Biochemist: An arginine on a strand, with more arginines and two acidic residues nearby, marks this site on ribonuclease P protein component 1.

The target sequence is: MITPQNILRHELTGLDVRVEQAQNQYLNGISGLVVRETRHMVFVKTGTGVKKVAKKGVIFRFTLPSGKRVDVTGAVLDMAPEKRINMRIKR

The starting antibody Fv is: VH: QVQLVQSGAELKKPGSSVKVSCKASGYDFLGHSMNWVKQAPGQGLEWIGRIYVLVGFTHYNQDFKDKATLTVDKSTNTAYMELSSLRSEDTAVYYCARRESSELDDWGQGTLVTVSS VL: DIQMTQSPSTLSASVGDRVTITCKASENIKNYLSWYQQKPGKAPKLLIYGASNLQTGVPSRFSGSGSGTDFTLTISSLQPDDFATYYCGQSYSRRYTFGQGTKVEVK

Predicted complex (target, then binder):
């Protein structure tokens, strides 16, 4: 199960997310469901459509299935999802 | 194990400034934000702002944006809050608090700043 | 700017009493509501997050309920250690705001 401690090694599709803070202030407050993730982007389904959000320059707030909420610095997510998920398996 | 140890009490004159420190240990300082909260004597809690340590992003309560400046020293795991142009209404206990996954999970012991003529 | 209003401001109670404190938000904050306990000269301590989730190490006599705008903290059987001031706080907006506090004191 996804936890605050393992979120960096977990796929993000299906999580509830909110842009908590962004250098590009146009992005602040974008919230919804993560429907796709690429190397540099998170795609968020909002009430008005799908928004493409760059990982760099953004603090994301994810809501986990447990109800816990985790702030994640987008820069640490800025890599291919399959690479990120595998990099911290054993340390 | 999480510990937030703040600098000691300060007695200041109006118009001066003060820099309060909050040294963190027992967790990944870079991976978290640090929040600051004011409690005036006999009053409730008022959130001042937060800093996201890794990237240095800040967000301030608009009532404090011209009063408080938040910084970090990553090499010493220390967060700082500087209060400028001190006035008597700035007399308060100031707390640092980290947010983990719940809310403000861990708090420093508080720093009393007294501003008197 | 979401305002949080607690009631009562002061509550006199005896050991063993059921204590109920309410917190009302000026707008819908879903379940982004936390409860904190503070004793004189000490920092606040997180009790409840997400309106109803008990923080690790908090006694089970504490419980939280509510969603939207109306929230309740309940202490099922008050203990001597529970005389303190309690604050609700919201994190729905990017600016945290707190209720004005409820002092629970010895009757």

How does it sit?

Structural biologist: Every structure and outcome here is a computational prediction, with no assay behind it. Numbering is sequential along each chain; antibody residues carry VH or VL, and the rest belong to the target. CDR-H2 lies over Q21, I59, D71 and T73, while CDR-H3 and VL face that arginine, R61, and its neighbours.

Biochemist: Take VH V55F + VL Y32E + VL Y49W. The old residues touch T73, the R61 and R69 pair, and K68, respectively.

Structural biologist: The modelled interaction gets weaker. VL E32 forms salt bridges with both arginines, and the larger rings reach A75 and G67, but VH Y52 loses its hydrogen bond to D71. The added bulk may displace CDR-H2.

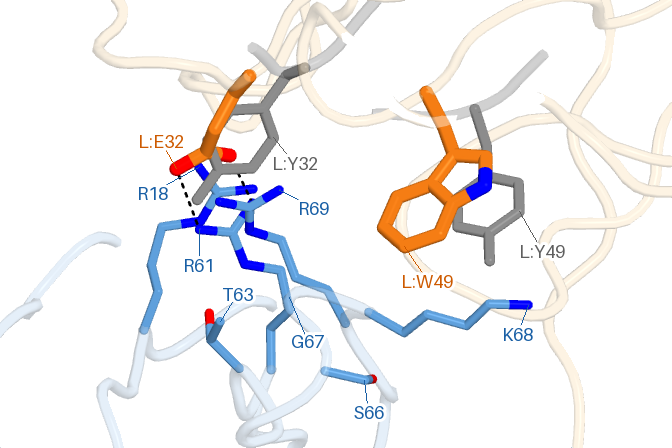
VL Y32E + VL Y49W near R61, K68 and R69, with old side chains gray, new ones orange and target residues blue. Throughout, dashed lines are the polar contacts of just the one model drawn; the text follows the consensus of the predictions, so the two can differ.

Biochemist: What about VH R50H + VH F57S? In CDR-H2, the arginine grazes E20 and the phenylalanine covers Q21, Q23, G57 and I59.

Structural biologist: That variant scores far below the parent sequence, with no reliable placement on the target. Serine probably cannot cover so broad a patch, though the histidine may share the blame.

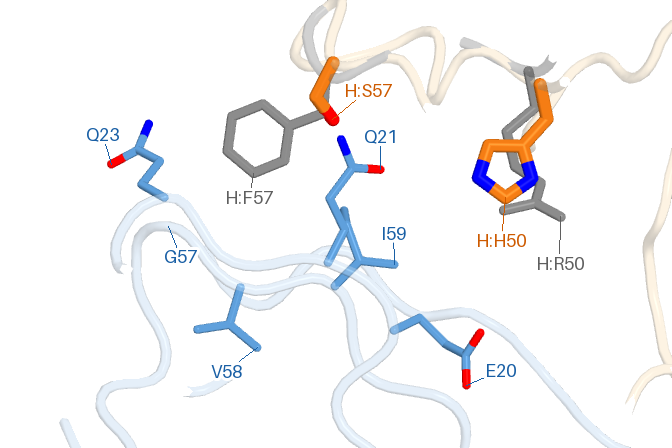
VH R50H + VH F57S beside E20, Q21, Q23 and I59.

Biochemist: And VH S101T + VL S91N? The first serine rests against K68; the second hydrogen-bonds to R61 through backbone and side chain.

Structural biologist: The pair is predicted to be harmless, without a gain, so the parent sequence stays. VH T101 touches P4 instead, and VL N91 keeps the backbone bond, which needs no particular side chain.

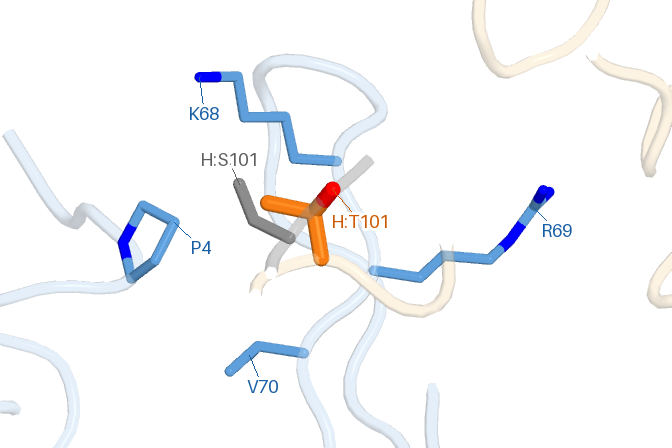
VH S101T among P4, K68 and R69.

Biochemist: VL Y49F + VL S91V alters that same R61 partner and the framework tyrosine against K68.

Structural biologist: It is predicted to bind much worse, and no dependable pose emerges. Both changes remove a hydroxyl, and branched valine may fit poorly beside R61, but their effects are not separated.

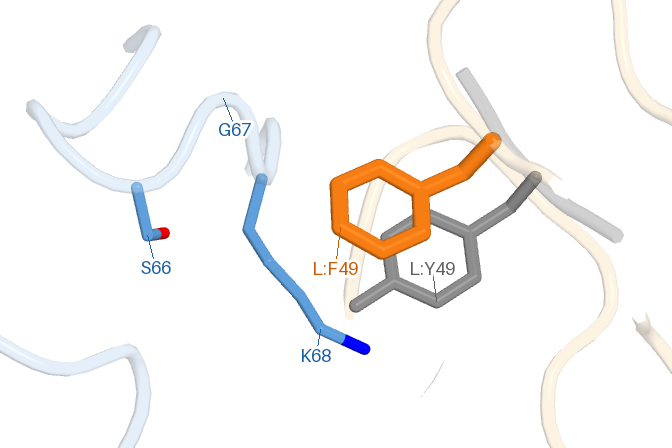
VL Y49F next to S66, G67 and K68.

Biochemist: How does VH Y52L + VH F57W fare? Both original rings contact I59, and the tyrosine also hydrogen-bonds to D71.

Structural biologist: Expected affinity falls sharply, and the pose is uncertain. Leucine cannot bond to D71, while tryptophan may be too large for its patch.

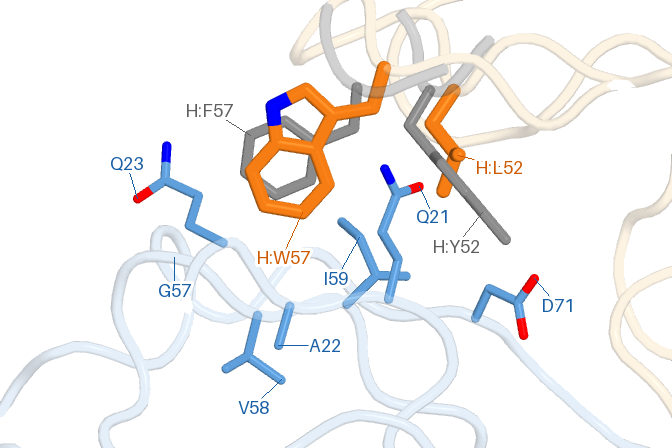
VH Y52L + VH F57W near Q21, I59 and D71.

Biochemist: VH D28N + VL R95S changes CDR-H1 and CDR-L3 residues that have no steady target contact.

Structural biologist: It scores above the parent sequence and replaces it. Neither new residue holds the target, and R61 even loses packing from VL Y32 and a hydrogen bond from VL S91. The contacts don't explain the gain.

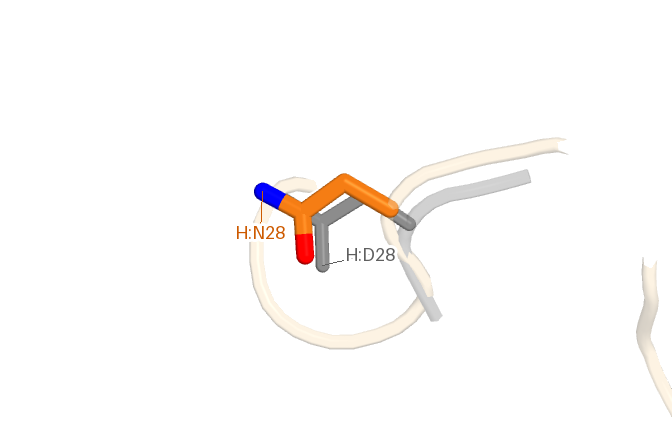
VH D28N, with no target residue close enough to draw.

Biochemist: Then VH F57N + VL Y96L, replacing the ring over Q21 and I59 and a tyrosine that brushes R61?

Structural biologist: The prediction is for worse binding. VH N57 only skims Q21, VL L96 loses touch, and the VH Y52 bond to D71 disappears. New salt bridges to E20 and R61 elsewhere apparently do not compensate.

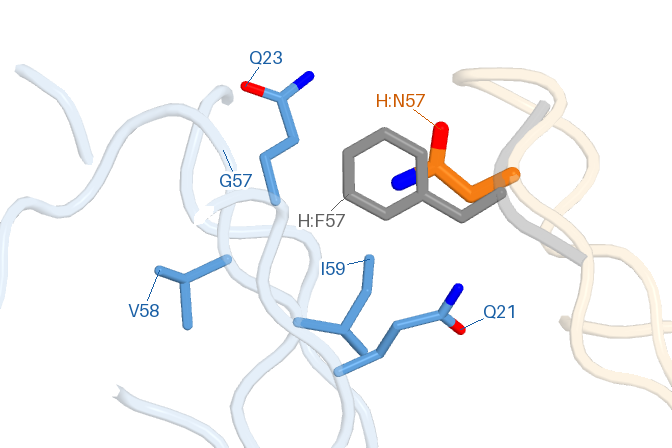
VH F57N facing Q21, Q23, G57 and I59.

Biochemist: Consider VL N31D + VL Y32W + VL Y92F. The first two, in CDR-L1, meet R69 by hydrogen bonding and packing; the third bonds to R18 through its backbone.

Structural biologist: Together they are expected to enhance affinity, and all three carry forward. VL D31 makes a salt bridge with R69, VL W32 lies against R18, R61 and R69, and VL F92 retains the backbone bond. A negative charge and a broad, electron-rich ring plausibly suit clustered arginines, though no single change can claim the gain.

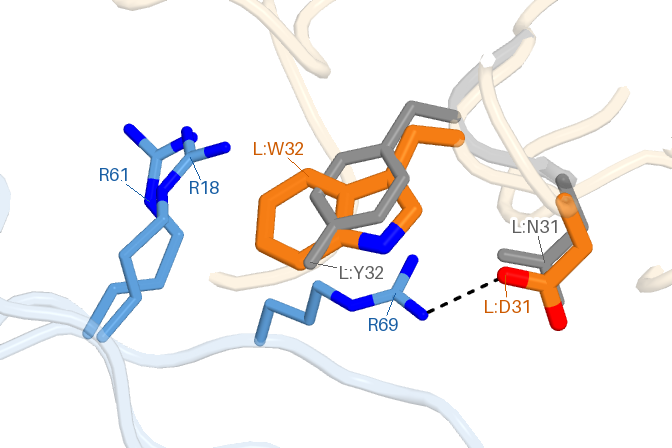
VL N31D + VL Y32W beside R18, R61 and R69.

Biochemist: In this parent sequence, VH R50 forms a salt bridge with E20, and VH S102 in CDR-H3 hydrogen-bonds to K68. What does VH R50T + VH S102Y do?

Structural biologist: The modelled interaction gets much weaker. Threonine loses E20, and the new tyrosine leans on K68, from which VL Y49 disengages. VH Y52 also leaves D71, so the disruption seems to spread.

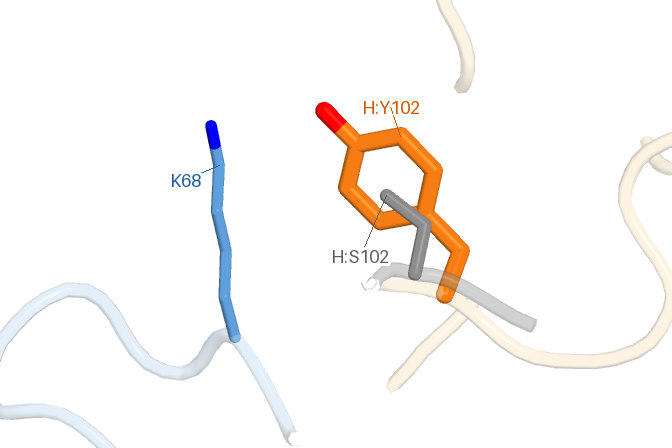
VH S102Y alongside K68.

Biochemist: And VH Y52I + VH L54Q? The tyrosine contacts Q21, I59 and D71, and the leucine touches T73.

Structural biologist: This scores far below the parent sequence and yields no trustworthy pose. As with leucine earlier, an aliphatic residue at VH 52 offers neither ring nor hydroxyl, a likely cost whatever the glutamine does.

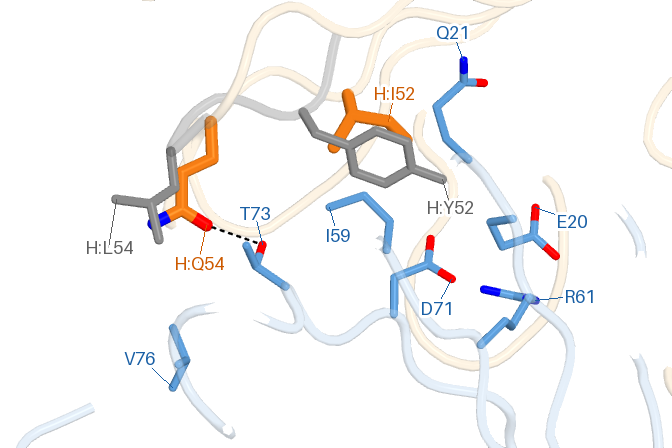
VH Y52I + VH L54Q near I59, D71 and T73.

Biochemist: VH V55I + VL Y49T enlarges a residue against T73 and shrinks one against K68.

Structural biologist: It is predicted to be very harmful. Isoleucine adds contact with I59, but threonine has no steady partner, and VH R99 lets go of R61 and R69. Losing the ring along the lysine's long side chain may outweigh the added packing.

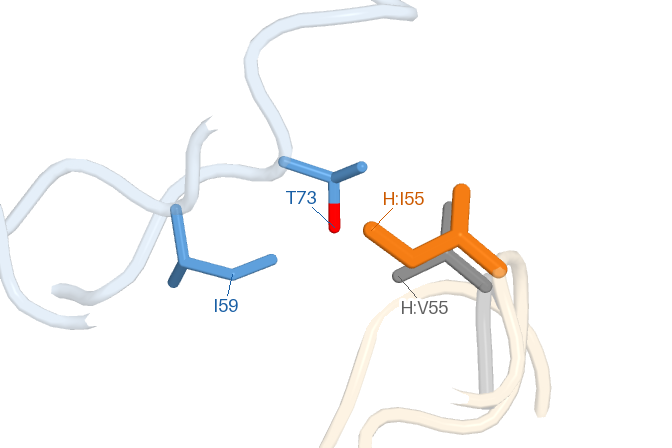
VH V55I by I59 and T73.

Biochemist: What of VH R50Y + VH R99T? The first arginine pairs with E20. The second, in CDR-H3, pairs with D71, bonds to the R69 backbone and presses against the like-charged R61.

Structural biologist: Predicted binding is far worse. VH Y50 hydrogen-bonds to Q21, and VH T99 has no lasting contact. Giving up two salt bridges for so little could account for it.

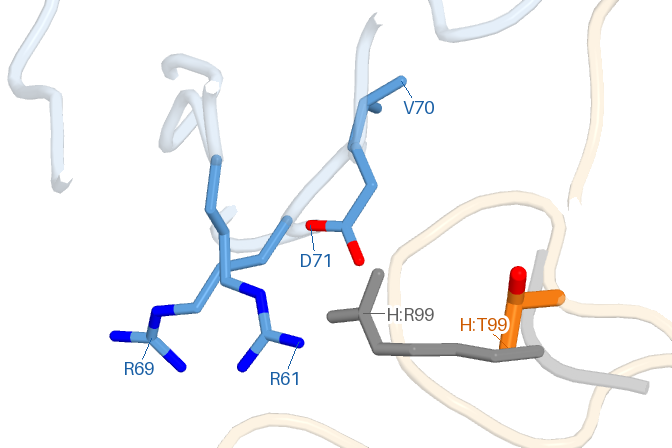
VH R99T near R61, R69 and D71.

Biochemist: VH G31L + VH R99L replaces that same CDR-H3 arginine, along with a CDR-H1 glycine that hardly reaches D71.

Structural biologist: The modelled interaction gets stronger, making this the new parent sequence. VH L31, VH N28 and VH H32 now all contact the terminal R91, and VH N28 bonds to the K90 backbone. VH L99 only brushes the target, so the D71 salt bridge is dispensable here. The new patch and less repulsion from R61 may both help, although threonine removed that charge too, in a variant that fared badly.

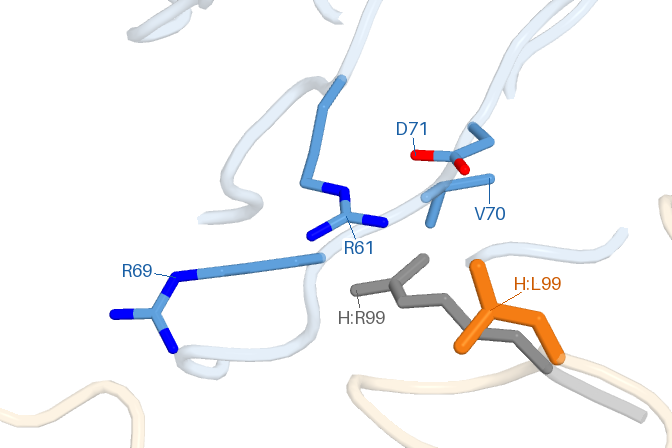
VH R99L among R61, R69, V70 and D71.

Biochemist: How about VH F57M + VL Q55E, changing the ring over Q21, Q23, G57 and I59 and a CDR-L2 residue with no steady contact?

Structural biologist: It scores about level with the parent sequence, which stays. Methionine keeps Q21 and Q23, and the glutamate finds no partner. A sizeable nonpolar side chain seems able to stand in for the ring.

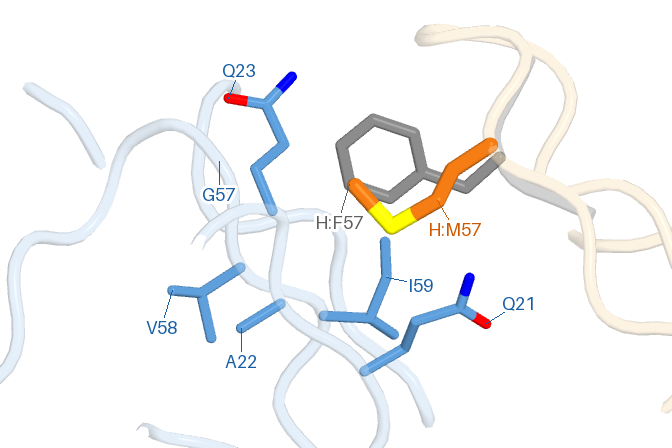
VH F57M over Q21, Q23 and I59.

Biochemist: Take VH L54V + VH F57Y + VL Y49F. The leucine now grazes T73 and V76, the phenylalanine covers its usual patch, and the tyrosine meets K68.

Structural biologist: These are expected to reduce affinity greatly. Locally they look reasonable: valine contacts T73, VH Y57 adds a hydrogen bond to Q23, and VL F49 keeps K68. But CDR-H1 loses contacts with K90 and R91, possibly the larger cost.

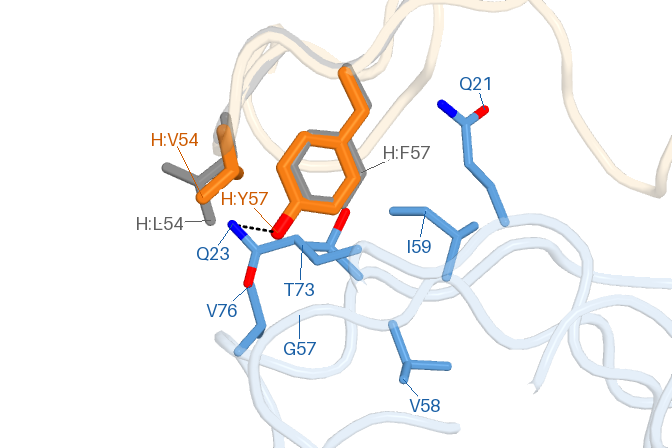
VH L54V + VH F57Y near Q21, Q23, T73 and V76.

Biochemist: And VH Y52S + VL N53L? The tyrosine holds I59 and D71; the CDR-L2 asparagine has no regular partner.

Structural biologist: The variant scores well below the parent sequence, a large drop. Serine still touches I59 and leucine finds G67, but the D71 hydrogen bond goes, as does packing on R91 by VH L31 and VH H32. Serine's hydroxyl probably sits on too short a side chain.

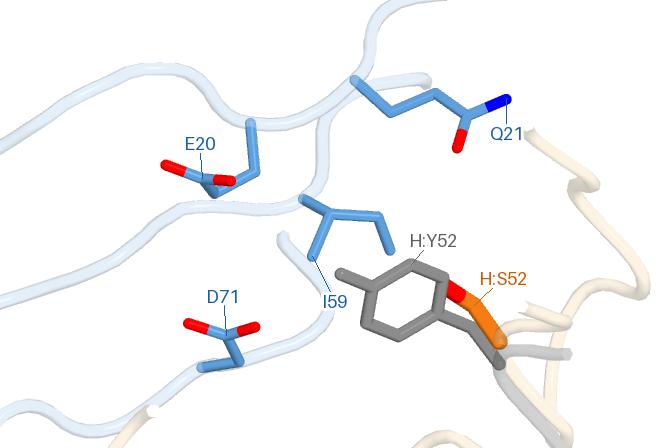
VH Y52S beside Q21, I59 and D71.

Biochemist: VH L31I + VL Y96F alters the leucine against R91 and a tyrosine that now hydrogen-bonds to R61.

Structural biologist: It is predicted to bind far worse. Isoleucine merely skims L8, D71 and V76, VH H32 leaves R91, and phenylalanine loses R61. Either the shifted branch point or the missing hydroxyl could be responsible.

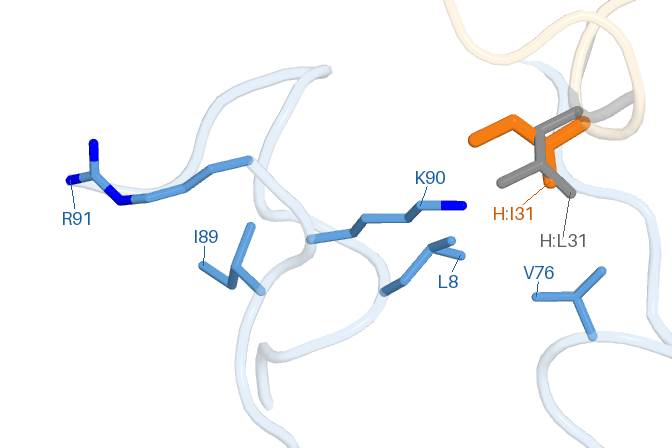
VH L31I near L8, V76 and R91.

Biochemist: What happens with VH L54H + VL R94Y? The leucine lightly touches T73 and V76, and the CDR-L3 arginine lies against E20.

Structural biologist: The modelled interaction weakens markedly. Histidine settles on T73 and V76, and tyrosine on R18 and E20, yet R91 loses VH L31, VH H32 and a salt bridge with VH E100. Local gains again seem to come at that arginine's expense.

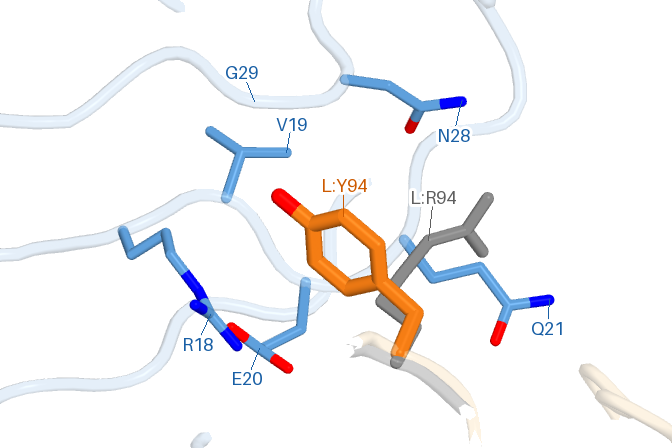
VL R94Y next to R18, E20 and Q21.

Biochemist: Which design comes out best overall?

Structural biologist: The one carrying VH D28N + VH G31L + VH R99L + VL N31D + VL Y32W + VL Y92F + VL R95S. It is predicted to bind far better than the start, with a confidently modelled interface.

Its sequence is: VH: QVQLVQSGAELKKPGSSVKVSCKASGYNFLLHSMNWVKQAPGQGLEWIGRIYVLVGFTHYNQDFKDKATLTVDKSTNTAYMELSSLRSEDTAVYYCARLESSELDDWGQGTLVTVSS VL: DIQMTQSPSTLSASVGDRVTITCKASENIKDWLSWYQQKPGKAPKLLIYGASNLQTGVPSRFSGSGSGTDFTLTISSLQPDDFATYYCGQSFSRSYTFGQGTKVEVK

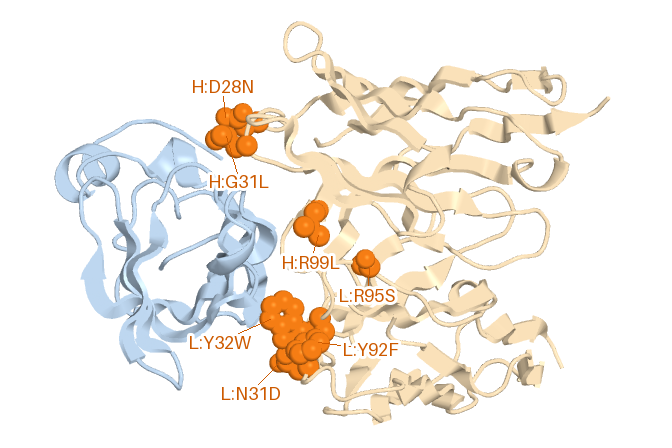
The whole final complex, with the target pale blue, the binder pale orange and side chains that differ from the start as orange spheres.

Biochemist: So what does this target want from a binder?

Structural biologist: The predictions favor meeting its arginines with rings and acids: VL W32 across R18, R61 and R69, VL D31 paired with R69, and VL Y96 bonding to R61. R91 is best served by VH L31 and its neighbours VH N28 and VH H32, with VH E100 supplying the opposite charge. They also favor VH Y52 spanning I59 and D71, phenylalanine or methionine at VH 57, tyrosine at VL 49 against K68, and leucine at VH 99 alongside VH L31.

They argue against replacing VH Y52 or VH R50, putting small polar residues at VH 57, or gaining local contacts while releasing R91. Since every variant combines changes, these preferences are inferences about individual positions.